The target was a DUF309 domain-containing protein from Cyanophyceae, and the sequence used may represent a single domain of it. Its binding site was a largely helical surface that mixed hydrophobic side chains with polar and charged ones.

Target sequence: MDTEIPEEFWQGIDQFNQSDFYACHDTLEAIWIEAPVLDKNFYQGILQIAVGLYHLGNHNWRGAVILMGEGLNRLSNYQPDYHGIDVEQLIDETSEFLGQVQQIGTDRVSQIVLIPTSSEGQIFLRPPIIQKVQSSA

Starting minibinder, 66 residues: MSLEEAVREAVNYFLELYDGDAELAGHMAFWYLGDNLPLDADGLRRAKSLIEEVVREVEAEQARRQ

Folding the sequences together gives this model.
């Protein structure tokens, strides 16, 4: 039972999954400020990935790589799932995505499009999605 | 050291580390202070407000040097 999770948490997850990464950051950071110590790294891990994706969309390669990497590290202790989130899946997808960003490199960061547009010379990437665990438990 | 002094020190550190990226420096400073100072929720809110003020000052200074 997720009685300790603020209702706003699920709004943050929806924002993440709609690529509204700055709104996700605002929502989850407000939760992080009030969070018990045990949960701080859980919320911070997700919001840092969101901010990393936000910076990637603004062609800040270094900010994206650092923040996503730190976010992954903070989430590592919440596997396989936590508070109804499939953390293992998020880590796996984010790690794969981060590898793609690193292979592209800083010189081509301006060509990255997280949401596809009709333009030549672009590299289309799909951001990770946060999935809920099945509620059959 | 006062919270304002800690904030300015953290923002300046991350500004140098991230080549003058004030928005990124502000985010990194906030989370750094949350990790390394014993701040409760009110302290974190105050730290965030101070960081936003320092970031605005930095951005204004950067704009004047254009």
């Amino acid at each position: 039972m997720d009685t300790e999770i603020p209702e706003e948490f699920w709004q943050g997850i929806d924002q993440f999954n709609q690529s509204d990464f700055y709104a996700c950051h605002d929502t989850l950071e407000a939760i992080w400020i009030e969070a018990p110590v045990l949960d701080k790294n859980f919320y911070q891990g997700i919001l840092q990935i969101a901010v990393g994706l936000y910076h990637l969309g603004n062609h800040n390669w270094r900010g994206a790589v650092i923040l996503m990497g730190e976010g992954l590290n903070r989430l590592s202790n919440y596997q396989p799932d936590y508070h109804g989130i499939d953390v293992e899946q998020l880590i796996d997808e984010t790690s794969e995505f981060l590898g793609q960003v690193q292979q592209i490199g800083t010189d081509r960061v301006s060509q990255i499009v997280l949401i596809p547009t009709s333009s030549e010379g672009q590299i289309f990437l799909r951001p990770p999605i946060i999935q809920k665990v099945q509620s059959s438990a | 050291m006062s919270l304002e002094e800690a904030v300015r020190e953290a923002v300046n550190y991350f500004l140098e580390l991230y080549d003058g990226d004030a928005e990124l420096a502000g985010h990194m400073a906030f989370w750094y202070l949350g990790d390394n100072l014993p701040l409760d929720a009110d302290g974190l809110r105050r730290a965030k407000s101070l960081i936003e003020e320092v970031v605005r000052e930095v951005e204004a200074e950067q704009a004047r040097r254009q």

The binder's second helix lay against target residues including W32, V51 and L67. Its first helix reached the target's R62, and its third met E29, I33 and E34. All structures and outcomes described here were predicted computationally, and none was tested by experiment. Each variant was made from, and compared with, the best design so far, called the template.

The first change, K48F, replaced a lysine in the binder's third helix that formed a salt bridge with the target's E29. The variant scored below the template. Phenylalanine still touched E29 but could not pair with its charge, which probably made it a poorer neighbour for the carboxylate.

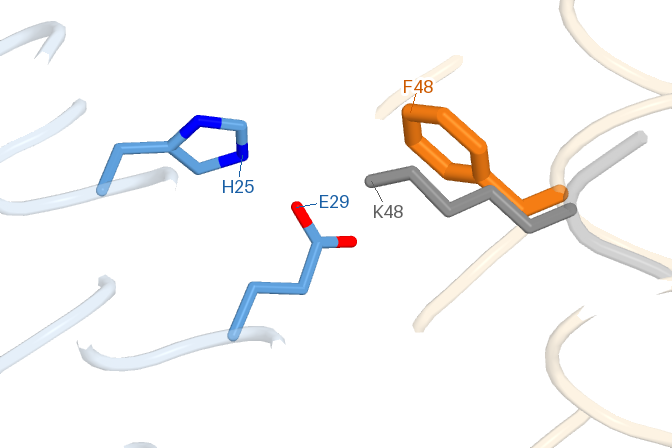
K48F beside target H25 and E29, with the old side chain in gray, the new one in orange and target residues in blue. Only one of the repeated predictions is pictured each time, with dashes for its possible hydrogen bonds; the text counts only contacts that most of the models share.

One turn away, L44Y altered a leucine that rested on the target's W32 and I33. Predicted affinity fell. Tyrosine kept both partners, but distant contacts with target R62, H55 and L67 disappeared, suggesting that the larger ring shifted how the binder sat.

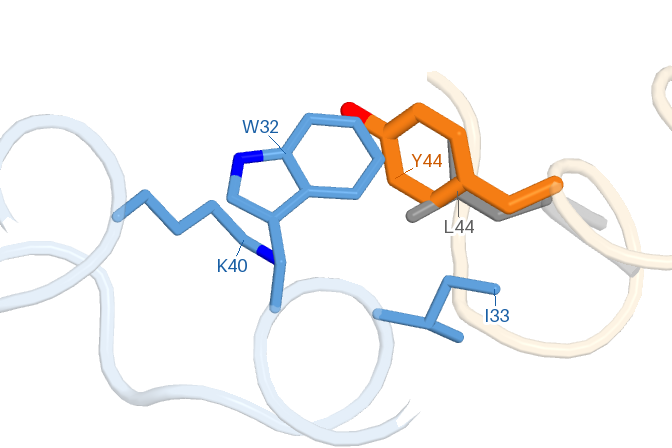
L44Y with target W32, I33 and K40.

L44I exchanged the same leucine, against target W32 and I33, for its isomer. This change was expected to reduce affinity. Isoleucine touched the same pair, while the binder's W31 lost a hydrogen bond to target E29. These contacts did not clearly explain the result, although leucine's shape may have fitted better than either replacement.

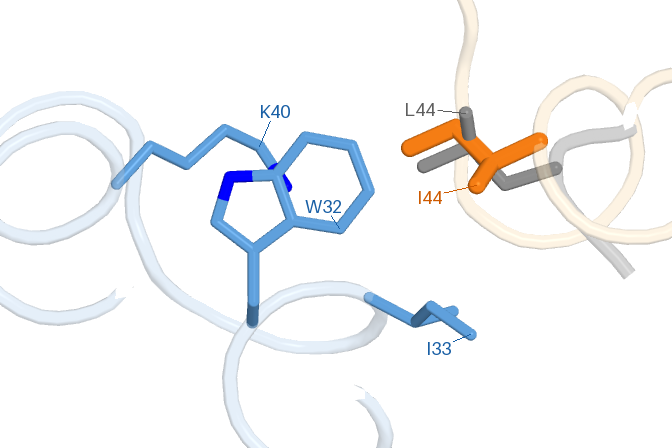
L44I with target W32, I33 and K40.

In the loop between the binder's first two helices, D21E lengthened an aspartate that was hydrogen-bonded to the target's N60. The variant scored about level with the template and was not kept. Glutamate only grazed N60, so that bond seemed to contribute little.

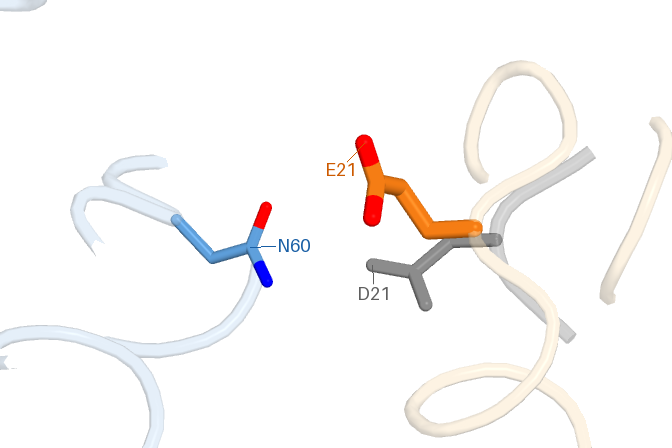
D21E next to target N60.

G34Y+D35L changed adjacent residues in the second helix: a glycine that brushed the target's W32 and an aspartate that formed a salt bridge with its R74. The variant scored far below the template. It could not be placed reliably on the target, leaving its contacts unknown. Crowding by tyrosine and loss of the charge pair were both plausible causes, but their effects could not be separated.

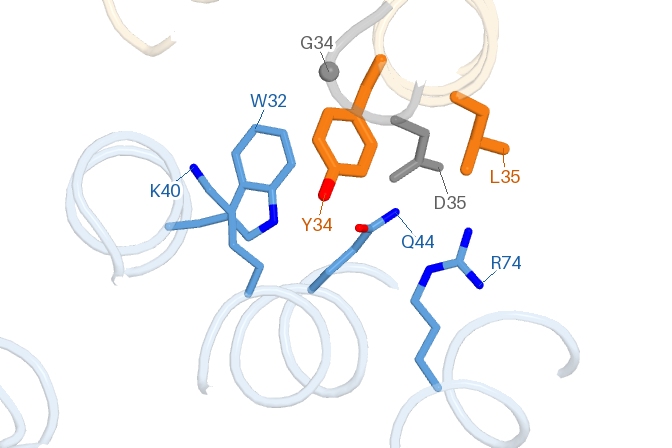
G34Y+D35L with target W32, K40, Q44 and R74.

E23Y put an aromatic ring near the start of the second helix, where glutamate had leaned on the target's H55. It was predicted to diminish binding. Tyrosine reached both Y54 and H55 of the target, but the binder's H27 lost contact with target V51. The added packing may have come at the expense of the neighbouring fit.

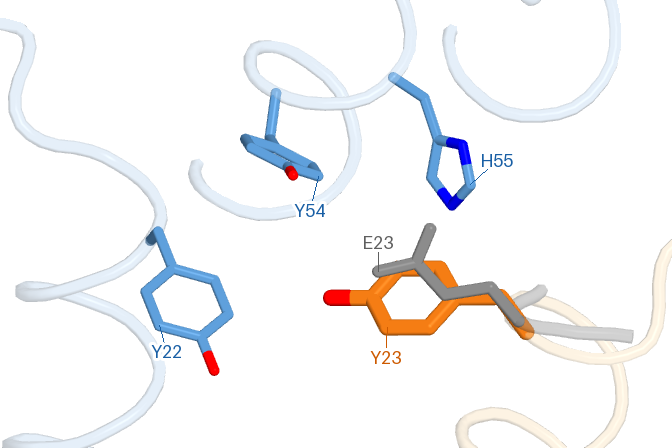
E23Y with target Y22, Y54 and H55.

L17E introduced a negative charge in the first helix, at a leucine whose backbone was hydrogen-bonded to the target's R62. Predicted affinity was essentially unchanged, and the template stood. Glutamate preserved that bond and added a salt bridge to R62, while binder L24 left target G63 and binder W31 lost its hydrogen bond to target E29. Those losses, or the cost of stripping water from the charges, may have offset the new pair.

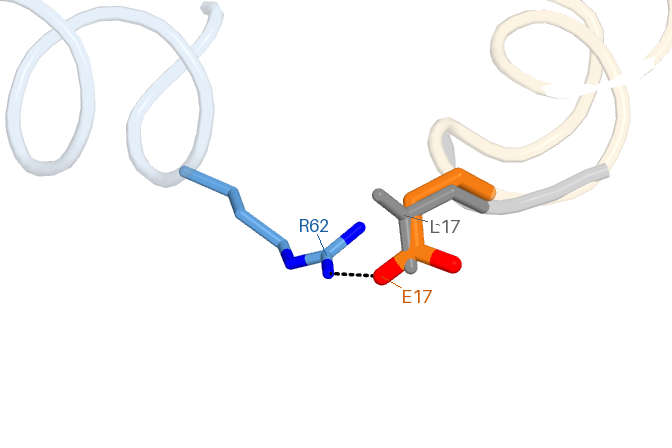
L17E beside target R62.

Y18W+R45F altered both flanking helices. The binder's Y18 lay against target R62 and I66, while its R45 touched target I33 and formed a salt bridge with E34. Together the changes were expected to hurt binding. Tryptophan added target G63 to its partners, whereas phenylalanine retained only I33. The binder's E23 and L24 also lost packing. Either the missing salt bridge or displacement by the larger ring could have been responsible.

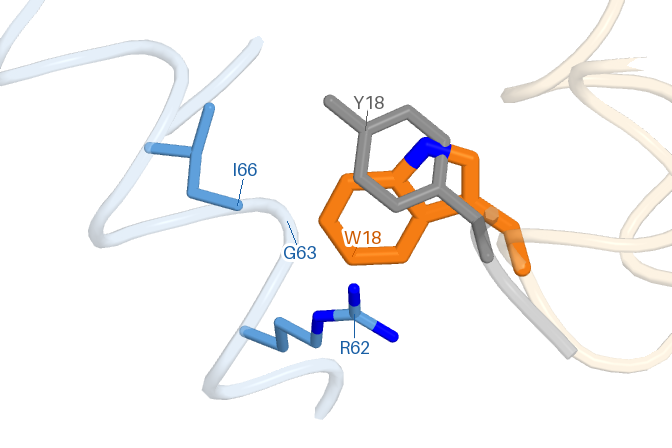
Y18W with target R62, G63 and I66.

F30R replaced a phenylalanine in the second helix that covered the target's E29, W32 and I33. Predicted affinity fell. Arginine formed a salt bridge with E29 but gave up W32 and I33, and the binder's W31 no longer hydrogen-bonded to E29. A new charge pair apparently could not make up for the lost nonpolar packing.

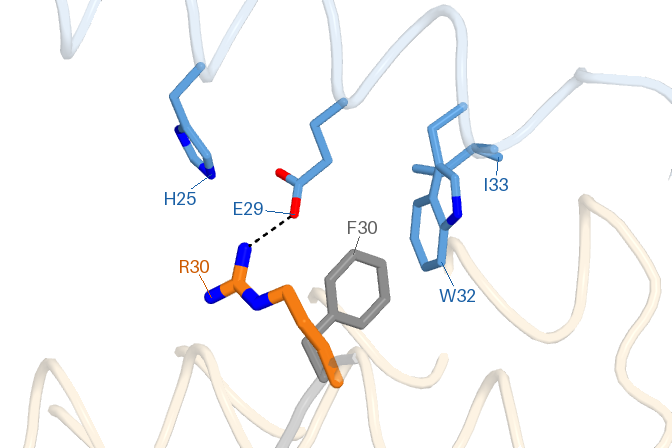
F30R with target H25, E29, W32 and I33.

W31T shortened the binder's central tryptophan, which donated a hydrogen bond to target E29 and nestled among W32, Q44, L47, Q48, V51 and L67. The variant scored below the template. Threonine made only glancing contact with target Q44, Q48, E70 and R74, and binder D19, E23 and R45 each lost an interaction. The small polar side chain probably left the pocket underfilled.

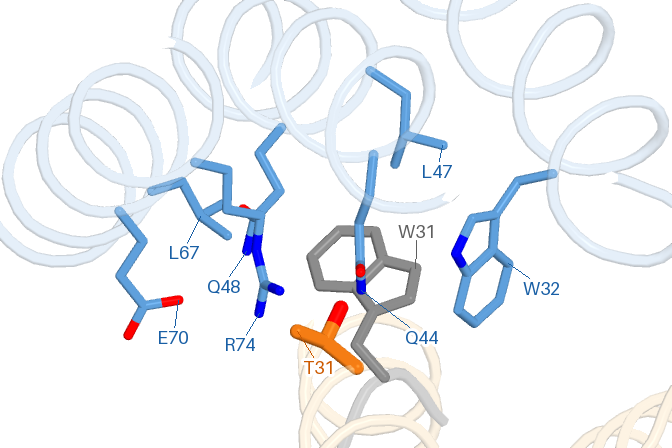
W31T among target W32, Q44, L47, Q48, L67, E70 and R74.

D21N+F30L neutralised the loop aspartate bonded to target N60 and trimmed the phenylalanine lying over target E29, W32 and I33. The pair was predicted to boost binding, and this variant became the template. Asparagine only skimmed target H55 and N60, while leucine stayed against E29 and W32. Binder L24 lost its contact with target G63, and binder W31 its hydrogen bond to E29. These thinner contacts did not explain the gain, and neither change could be credited alone.

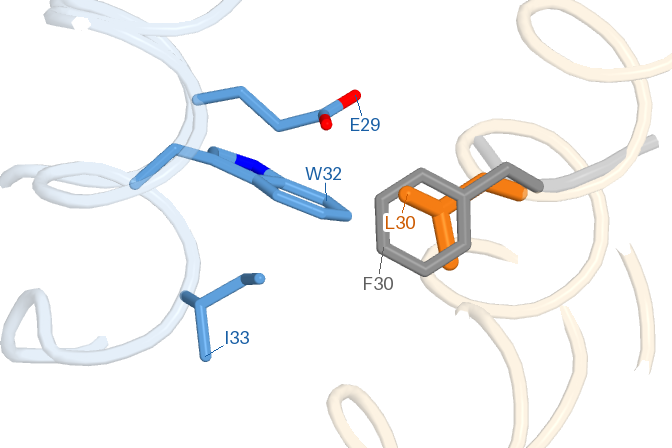
F30L with target E29, W32 and I33.

On the new template, M28Y replaced a second-helix methionine that touched the target's L67. This was expected to reduce affinity. Tyrosine kept L67 and both packed against and hydrogen-bonded to target E70, while the binder's E23 switched its hydrogen bond from target Y54 to Y22. The ring may have nudged the helix into a less favourable position despite the added contacts.

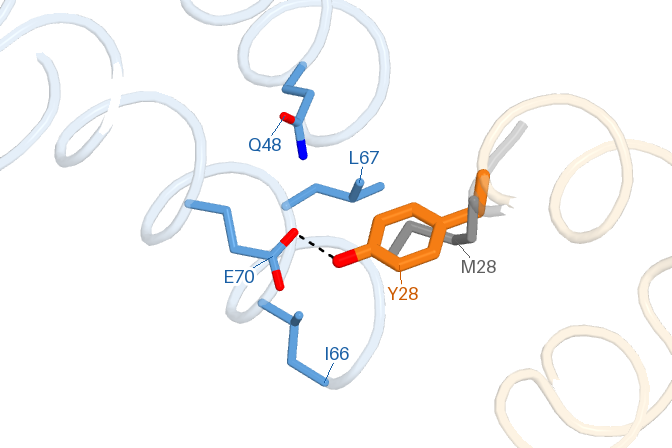
M28Y with target Q48, I66, L67 and E70.

G34A added a methyl group at a binder glycine that had no persistent contact with the target in this template. Predicted affinity rose, and the change was carried forward. Alanine rested on the target's W32, probably filling a small gap, and its greater helix propensity may also have steadied the second helix. The earlier result for G34Y+D35L therefore had not meant that this position required glycine.

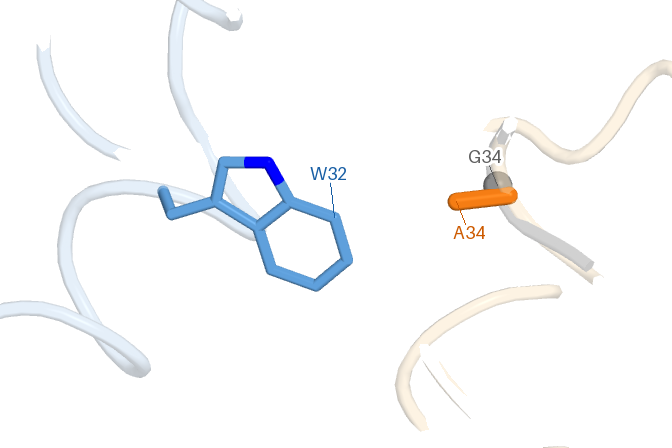
G34A beside target W32.

W31F placed a smaller aromatic ring where the binder's tryptophan sat among target W32, Q44, L47, Q48, V51 and L67. The variant scored above the template and replaced it. Phenylalanine kept all of these partners. Elsewhere, binder N21 gained a hydrogen bond to target N60, and binder E23 and L24 settled against target H55 and G63, respectively, although binder L44 left W32. The compact ring plausibly filled the pocket while letting the start of the helix seat more closely.

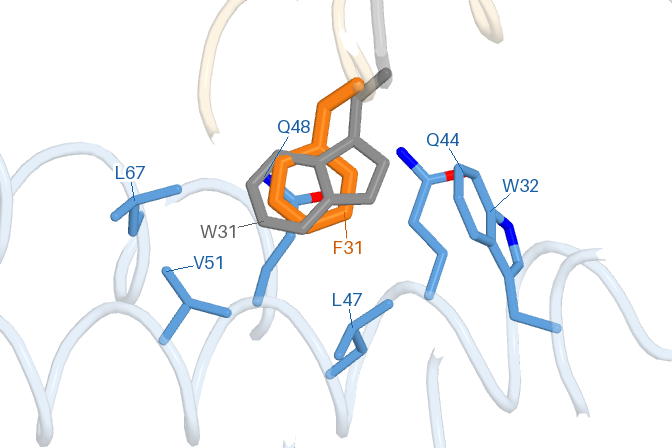
W31F among target W32, Q44, L47, Q48, V51 and L67.

L30H substituted a polar ring for the binder leucine that contacted target E29 and W32. Little difference in affinity was predicted, so leucine was retained. Histidine kept both contacts, hydrogen-bonded to E29 and reached target I33. Binder M28, D35 and L44 also gained interactions, while E23 lost its packing against target H55. The cost of partly burying a polar group may have cancelled the gains.

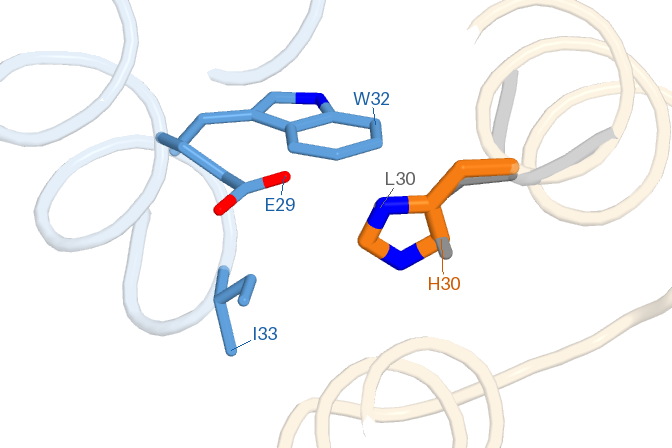
L30H with target E29, W32 and I33.

F31N put a small amide in place of the phenylalanine enclosed by target W32, Q44, L47, Q48, V51 and L67. The change was predicted to diminish binding. Asparagine hydrogen-bonded to Q44 and touched Q48 but lost the pocket's hydrophobic residues. As with threonine, a short polar side chain seemed unable to stand in for an aromatic ring.

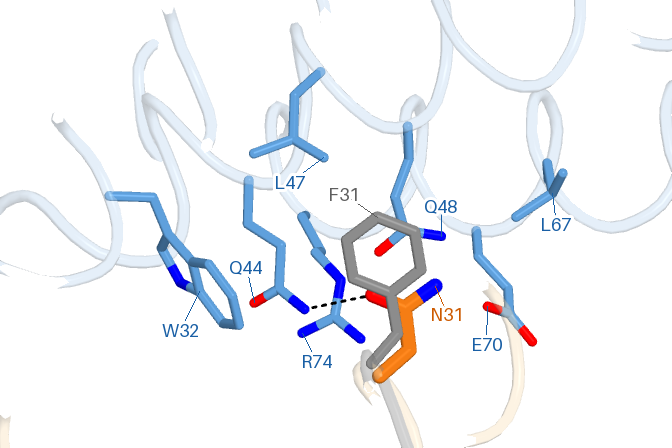
F31N among target W32, Q44, L47, Q48, L67, E70 and R74.

The best design overall carried D21N+F30L+W31F+G34A. It scored far above the starting design, and its interface was predicted with confidence.

Final sequence: MSLEEAVREAVNYFLELYDGNAELAGHMALFYLADNLPLDADGLRRAKSLIEEVVREVEAEQARRQ

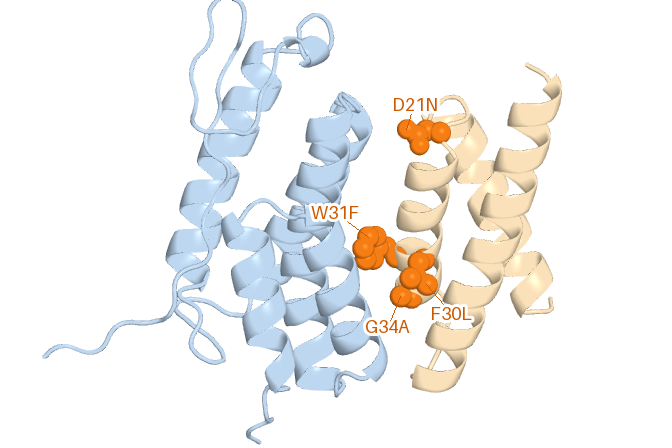
The final complex, with the target in pale blue, the binder in pale orange and side chains that differ from the start as orange spheres.

Taken together, the predictions favoured a binder whose second helix presented closely fitting nonpolar side chains. Binder position 31 needed an aromatic ring, preferably phenylalanine, in the pocket bounded by target W32, L47, V51 and L67. Alanine at 34 and leucine at 30 also lay against W32, with histidine about as good as leucine at 30. Methionine at 28 and glutamate at 23 were each preferred to tyrosine, and leucine at 44 to both tyrosine and isoleucine. Around this core, the best design kept salt bridges from binder K48, R45 and D35 to target E29, E34 and R74, respectively, although only K48 was tested alone. Binder positions 17 and 21 tolerated the polar changes tried.

The predictions argued against small polar residues at 31, arginine at 30, hydrophobic replacements for those salt bridges and the combination G34Y+D35L. Extra hydrogen bonds and charge pairs were not enough to raise predicted affinity, which appeared to depend more on matching each side chain to the space the target offered.